User: How does a binder grip a largely helical surface where greasy methionines and phenylalanines lie among charged side chains that favor water? The target is an EthD domain-containing protein, and the binder is a nanobody.

Target: MKLIALYKEPPDPAAFEKAYFNTHLPLIAKVPGLRRTAITRIRRTLVGDGYSLMAEMYFQDDEVFKAAMKSPEMEAAGDNLNSFADGLVTMMFGAE

Starting nanobody: QLQLQESGPGLVKPSETLSLTCTVSGGSIRDSGYYWSWIRQPPGKGLEWIGHIYYFGGTNYNPSLKNRVTISVDTSKNQFSLKLSSVTAADTAVYYCAREEIFERTEDSRGQGTLVTVSS

Computed backbone of the complex, before any changes:
């Protein structure tokens, strides 16, 4: 199971980078049951809506994922995300 | 125990904006495991999903209503709100707020509903 976030190009890329990597990722790392985080810096969108960053957060199974989504650590990460990325994020989850 | 309670005017004039608030108690609207939804039922008709808000990731709206709908949150009051602009008699319905778990999009709680009548 993985949680996927796609980010549109922010109005201030340097401020976004700083907030994302220095504050947001450390908060995500505290989420219970998180196995792995993969970050993709998107070079070019070939067709469709444009994105600049993709984050993938991996969980062992559905039960671990459900618990993680309801955790106070995930709530804290979400509060932080909304403070600098409001309107930029598309979120989805899926299975491998 | 989670409770959802709708509040707002029961009567709205045509062309005005319908505005409702849902107060959440016994849970947090910042919980990333849930959507917070608005649904309506016009007289003698089935339920119609209006839209929902996901605290992290913004809103999804019914495409037929998208141009007239805004759903928002007030985290300090643990509330979420509906605004439906440019109403007509066709917007007369019982309006419900609800919580949906994100995994199956299963509604696990719903308010008692509030009738909103659009009338001259």
């Amino acid at each position: 199971m993985k949680l996927i976030a796609l980010y549109k190009e922010p109005p201030d890329p340097a401020a976004f980078e700083k907030a994302y990597f220095n504050t947001h990722l450390p908060l995500i790392a505290k989420v219970p049951g998180l196995r792995r985080t993969a970050i993709t810096r998107i070079r070019r969108t070939l067709v469709g809506d444009g994105y600049s960053l993709m984050a993938e957060m991996y969980f062992q199974d559905d039960e671990v994922f459900k618990a993680a989504m309801k955790s106070p650590e995930m709530e804290a990460a979400g509060d932080n995300l909304n403070s600098f990325a409001d309107g930029l994020v598309t979120m989805m989850f899926g299975a491998e | 125990q989670l409770q959802l309670q709708e509040s707002g005017p029961g009567l709205v004039k045509p062309s005005e904006t319908l505005s409702l608030t849902c107060t959440v108690s016994g849970g947090s609207i910042r919980d990333s495991g849930y959507y917070w939804s608005w649904i309506r039922q016009p007289p003698g008709k089935g339920l119609e999903w209006i839209g929902h808000i996901y605290y992290f990731g913004g809103t999804n709206y019914n495409p037929s209503l998208k141009n007239r709908v805004t759903i928002s949150v007030d985290t300090s009051k643990n509330q979420f709100s509906l605004k439906l602009s440019s109403v007509t008699a066709a917007d007369t319905a019982v309006y419900y707020c609800a919580r949906e778990e994100i995994f199956e999009r299963t509604e696990d709680s719903r308010g008692q509903g509030t009738l909103v009548t659009v009338s001259s």

Reply: It has to cover nonpolar surface while finding partners for any polar groups it buries. All structures and outcomes here are computed, and only experiments could confirm them. Each variant is built on and compared with the template, the best design so far. Numbering is sequential along each chain, without an antibody scheme.

User: The binder's Phe56, in CDR2, rests against target Gly78, Leu81 and Met91, and its Ile102, in CDR3, against target Met69 and Phe93. Does F56Q+I102Y disrupt association?

Reply: Yes, predicted association is severely disrupted. No reliable binding arrangement emerges, so there are no contacts to interpret, and neither edit can be blamed alone.

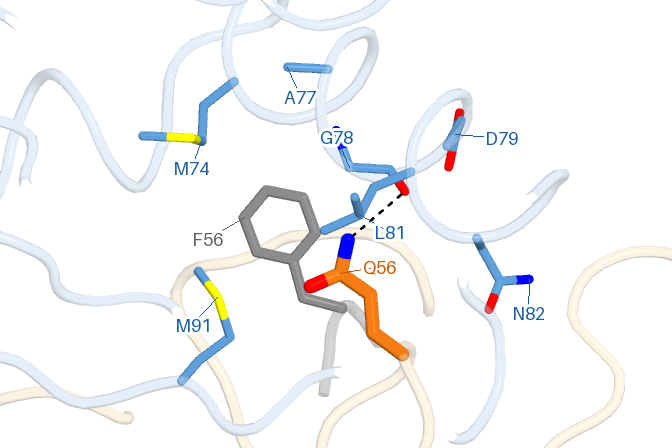
F56Q near target Gly78, Leu81 and Met91, with the old side chain gray, the new one orange and target residues blue. In every panel, a dashed line is a polar contact in that particular model; the description keeps to bonds found in a majority of the models.

User: In CDR1, Arg30 forms salt bridges with target Glu75 and Asp79, while Tyr34 touches and hydrogen-bonds to target Lys70. Is R30F+Y34F an improvement?

Reply: No, modelled binding is neither better nor worse, so the template stays. Phe30 lies against target Asp79, and Phe34 has no lasting contact. The binder shifts, and its Ser32 gains hydrogen bonds to target Met69 and Glu75, perhaps offsetting the lost polar contacts.

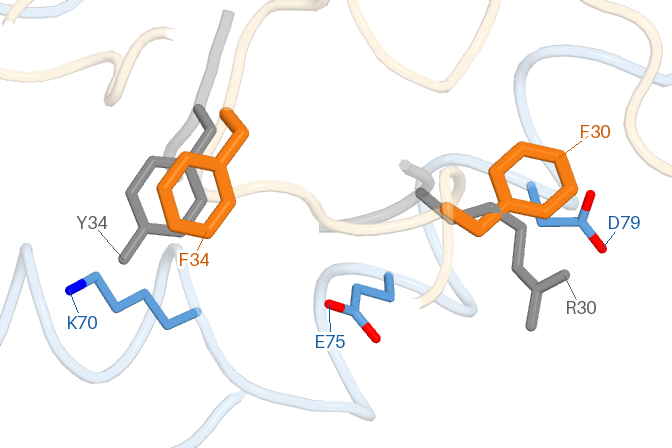
R30F+Y34F beside target Lys70, Glu75 and Asp79.

User: Does I102V, which shortens the side chain touching target Met69 and Phe93, make the binder stick better?

Reply: Yes, it improves predicted binding and joins the template. Val102 only grazes target Phe93. Binder Glu104 gains a salt bridge to target Lys66, although binder Tyr34 loses its hydrogen bond. The smaller side chain may let CDR3 settle more comfortably.

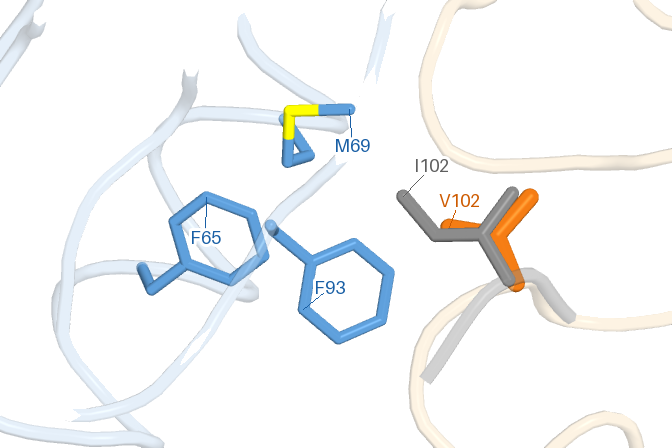
I102V beside target Phe65, Met69 and Phe93.

User: In this template, Arg30 pairs with target Glu75 and Asp79, and Phe56 contacts target Gly78, Leu81 and Asn82. Is R30A+F56Q expected to enhance or reduce affinity?

Reply: It is expected to reduce affinity sharply, leaving no dependable placement. Giving up both salt bridges and an aromatic contact may be too much, though each edit's share is unknown.

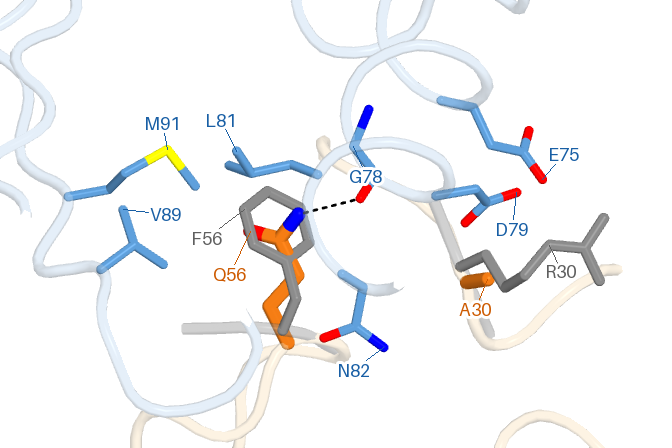
R30A+F56Q near target Glu75, Gly78, Asp79 and Leu81.

User: Asp31 in CDR1 just brushes target Met69, Lys70 and Glu75. Does D31W disrupt association?

Reply: Yes, association is predicted to weaken. Trp31 only skims target Met69 and Glu75, and binder Tyr55 loses its hydrogen bond to target Asp79. The large ring apparently finds little to bury itself against.

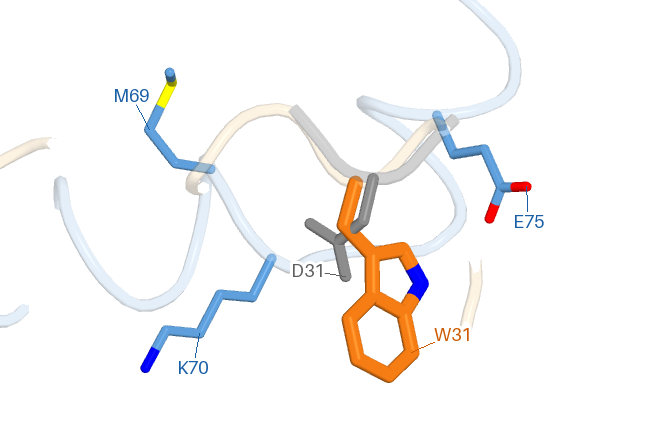
D31W beside target Met69, Lys70 and Glu75.

User: Binder Tyr34 leans on target Lys70. Is Y34A an improvement?

Reply: No, it is a predicted regression. Ala34 makes no consistent contact, and the backbone hydrogen bond between binder Gly33 and target Met69 disappears. Since the earlier variant containing Phe34 holds its ground without either contact, the ring may also help shape CDR1.

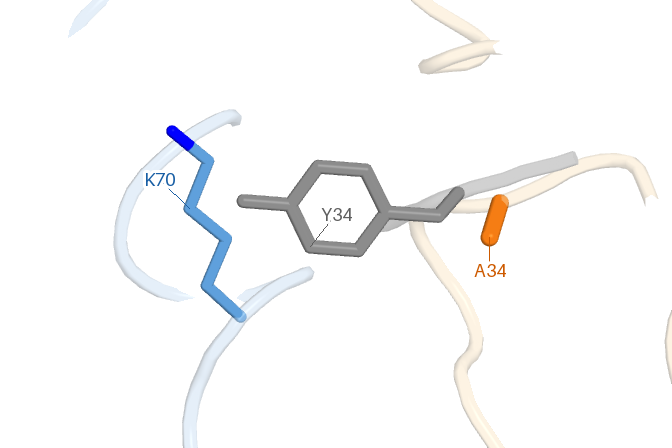
Y34A beside target Lys70.

User: Phe103 in CDR3 nestles among target Met1, Asp62, Phe65, Lys66 and Phe93. Does F103H make the binder stick better?

Reply: No, computed binding is far worse, with no trustworthy bound structure. Histidine's smaller, more polar ring probably suits the target's two phenylalanines poorly.

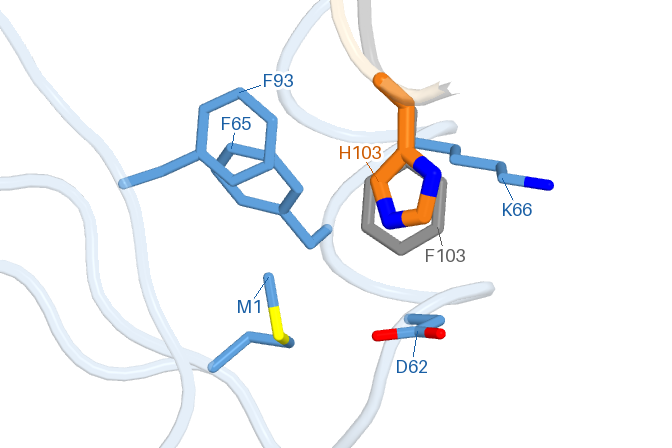
F103H among target Met1, Asp62, Phe65, Lys66 and Phe93.

User: Glu101 in CDR3 has only a glancing contact with target Lys70. Is E101Y expected to enhance or reduce affinity?

Reply: It is expected to reduce it. Tyr101 hardly reaches target Lys66 and Lys70, while binder Ser28 and Gly33 lose their hydrogen bonds to the target. The ring seems to disturb CDR1's fit for little return.

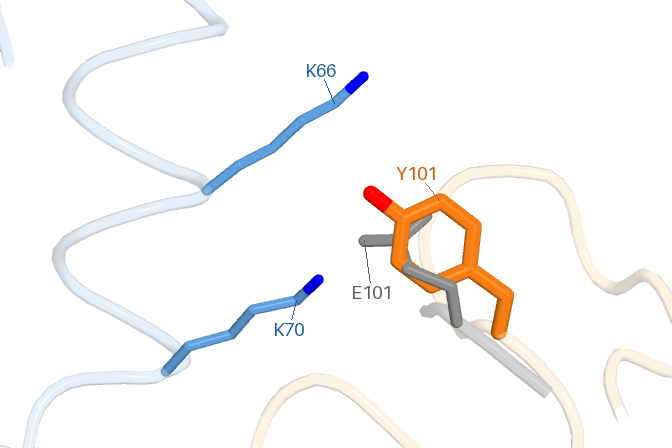
E101Y beside target Lys66 and Lys70.

User: Does F103L, replacing the ring that lies against target Phe65 and Phe93, disrupt association?

Reply: Yes, drastically in the prediction, which yields no convincing complex. Leucine is nonpolar too, so greasiness alone appears insufficient here.

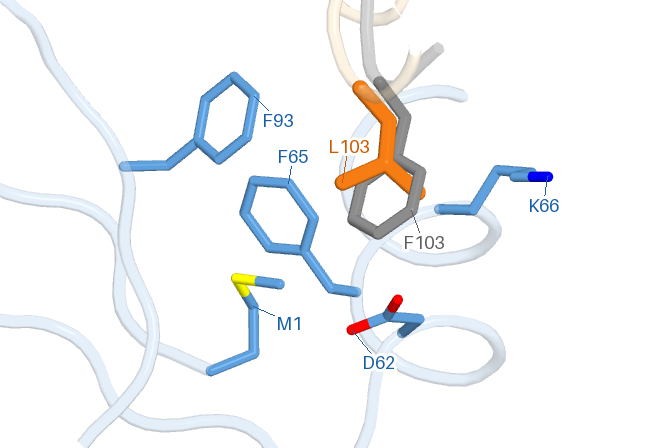
F103L among target Met1, Asp62, Phe65, Lys66 and Phe93.

User: Gly33 in CDR1 hydrogen-bonds to target Met69, backbone to backbone. Does G33Y represent an improvement?

Reply: No, modelled binding regresses. Tyr33 presses against target Lys66, Met69 and Lys70, but the binder loses Ser28's hydrogen bond, Tyr34's packing and Glu104's salt bridge. The added bulk probably displaces contacts worth more than its own.

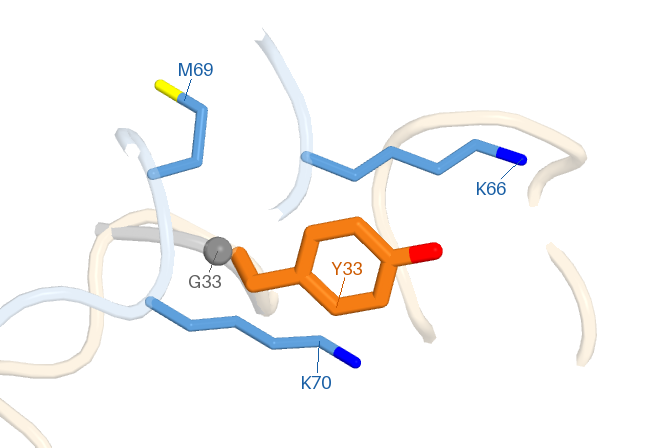
G33Y beside target Lys66, Met69 and Lys70.

User: Binder Asp31 lightly touches target Met69, Lys70 and Glu75, and binder Phe56 meets target Gly78, Leu81 and Asn82. Does D31V+F56Q make the binder stick better?

Reply: No, predicted binding is worse. Val31 grazes target Glu75, Gln56 hydrogen-bonds to the backbone of target Gly78, and binder Arg30 loses its salt bridge to Glu75. Glutamine can thus be accommodated, though its bond may not repay the lost packing. Either edit could be responsible.

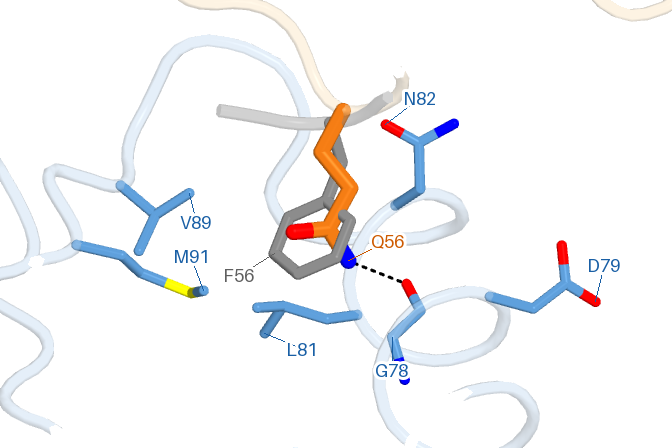
F56Q near target Gly78, Leu81 and Asn82.

User: Ser28 in CDR1 hydrogen-bonds to target Glu75. Is S28Y expected to enhance or reduce affinity?

Reply: A large reduction is expected, and the binder cannot be placed with confidence. Other variants lose this bond yet still dock, so tyrosine's size is the likelier problem.

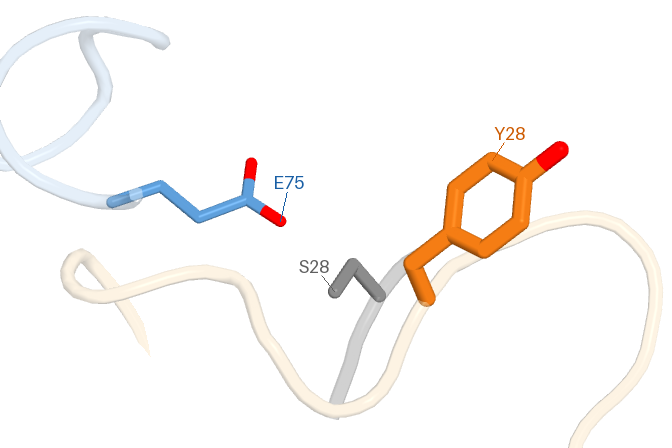
S28Y beside target Glu75.

User: Binder Gly33 bonds to the backbone of target Met69, and binder Tyr34 rests on target Lys70. Does G33I+Y34W disrupt association?

Reply: Yes, computed association suffers. Ile33 contacts target Met69 and Lys70, but Trp34 finds no stable partner, and binder Ser28 loses its hydrogen bond. Crowding in CDR1 is plausible, though the two edits cannot be separated.

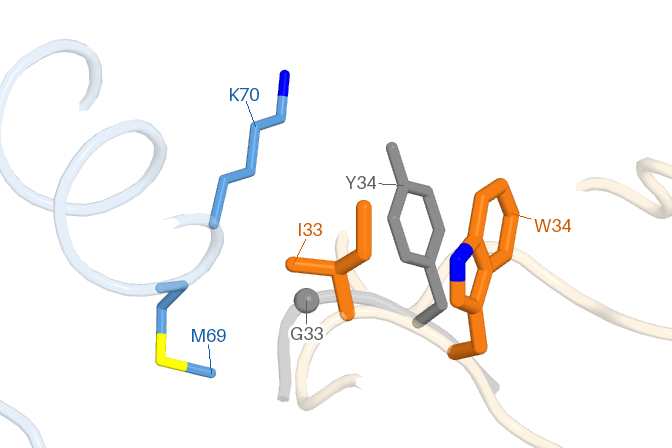
G33I+Y34W beside target Met69 and Lys70.

User: F103I puts a branched side chain where the ring meets target Phe65, Lys66 and Phe93. Is that an improvement?

Reply: No, it is a major predicted regression, without a credible docking arrangement. Like leucine, isoleucine presumably cannot reproduce the ring's broad, flat face.

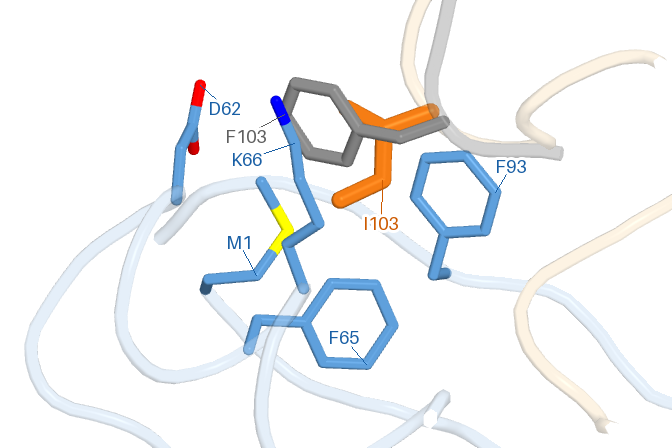
F103I among target Met1, Asp62, Phe65, Lys66 and Phe93.

User: D31N changes an acid to an amide at the fringe of target Met69, Lys70 and Glu75. Does it make the binder stick better?

Reply: Yes, predicted binding improves greatly, and the template now carries D31N+I102V. Asn31 sits against target Lys70 and hydrogen-bonds to its backbone, while binder Ser32 trades packing against target Met69 for a bond to that residue's backbone. The amide can donate a hydrogen bond and probably relieves repulsion from target Glu75. Tryptophan and valine also remove the charge, so small size and hydrogen bonding likely matter too.

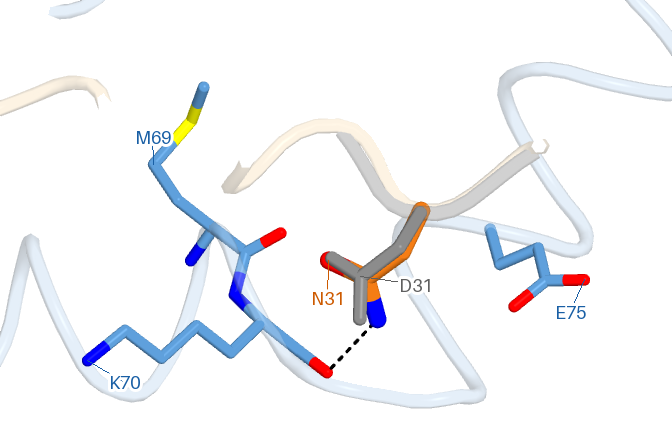
D31N beside target Met69, Lys70 and Glu75.

User: Binder Phe103 touches the target's acidic Asp62 as well as its nonpolar residues. Is F103R expected to enhance or reduce affinity?

Reply: It is expected to reduce it steeply, with no well-defined complex. Any attraction to Asp62 apparently fails to compensate for losing the ring and putting a charge among nonpolar groups.

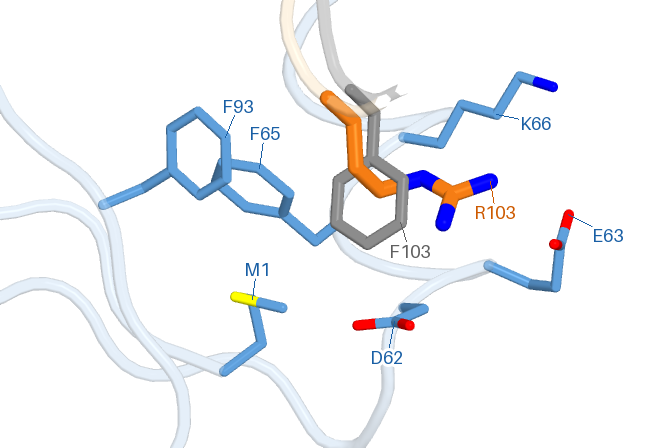
F103R near target Asp62, Glu63, Phe65 and Phe93.

User: In CDR2, Tyr55 touches target Gly78 and hydrogen-bonds to its backbone and to target Asp79. Binder Phe56 now contacts target Gly78, Leu81, Val89 and Met91. Does Y55N+F56M disrupt association?

Reply: No, association is predicted to strengthen, and both edits enter the template. Asn55 has no persistent contact, Met56 rests on target Leu81, and binder Ser32 returns from hydrogen bonding to packing against target Met69. Flexible, nonpolar methionine plausibly suits leucine, but these sparser contacts do not explain the gain, and neither edit earns the credit alone.

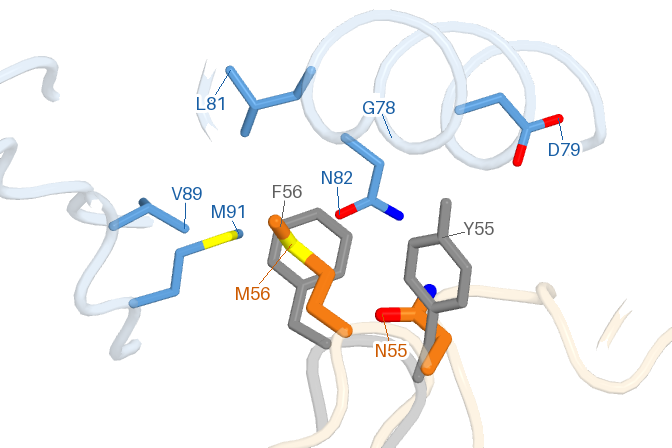
Y55N+F56M near target Gly78, Asp79, Leu81 and Met91.

User: Tyr54 in CDR2 makes only faint contact with target Met69. Is Y54P an improvement?

Reply: No, it is a regression in modelled binding. Pro54 keeps no regular contact with the target, although binder Met56 now reaches target Gly78. The contacts reveal little, but proline may strain the loop's backbone.

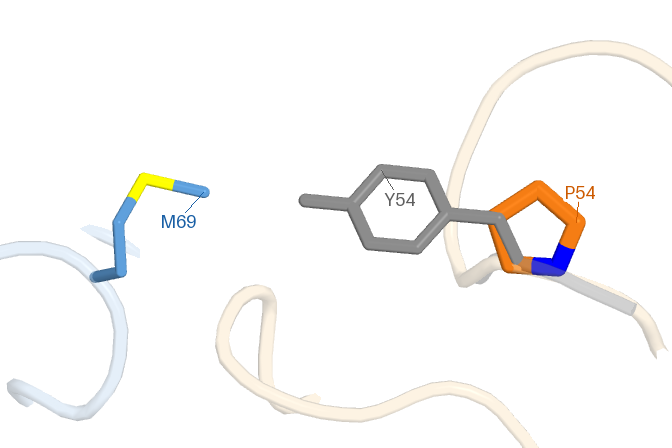
Y54P beside target Met69.

User: Which design comes out best overall?

Reply: The template carrying D31N+Y55N+F56M+I102V. It is predicted to bind far better than the starting nanobody, and its interface is modelled with confidence.

Final nanobody: QLQLQESGPGLVKPSETLSLTCTVSGGSIRNSGYYWSWIRQPPGKGLEWIGHIYNMGGTNYNPSLKNRVTISVDTSKNQFSLKLSSVTAADTAVYYCAREEVFERTEDSRGQGTLVTVSS

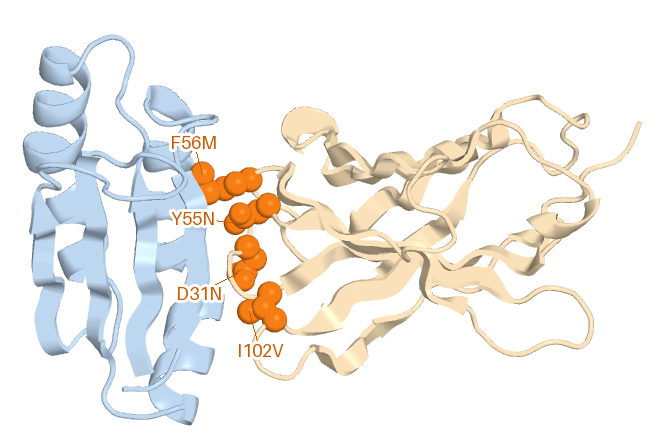
The whole final complex, with the target pale blue, the binder pale orange and the side chains of D31N+Y55N+F56M+I102V as orange spheres.

User: What does this target want from a binder?

Reply: The predictions favor phenylalanine at binder position 103, set among target Met1, Asp62, Phe65, Lys66 and Phe93. Beside it, they prefer valine to isoleucine at 102, with binder Glu104 pairing with target Lys66.

In CDR1, they favor compact residues that hydrogen-bond: Asn31 to the backbone of target Lys70, Gly33 to that of target Met69, and Ser28 to target Glu75. Binder Ser32 and Tyr34 add packing. Binder Arg30 bridges target Glu75 and Asp79, although R30F+Y34F fares about as well without it. In CDR2, the favored pair is Asn55 with a nonpolar Met56 against target Leu81.

They argue against histidine, leucine, isoleucine or arginine at binder position 103, large rings at 28, 31, 33 or 101, alanine at 34 and proline at 54. Glutamine at 56 is also suspect, though it appears only alongside other edits. Overall, the predictions reward a fitted aromatic anchor and well-placed hydrogen bonds over added bulk.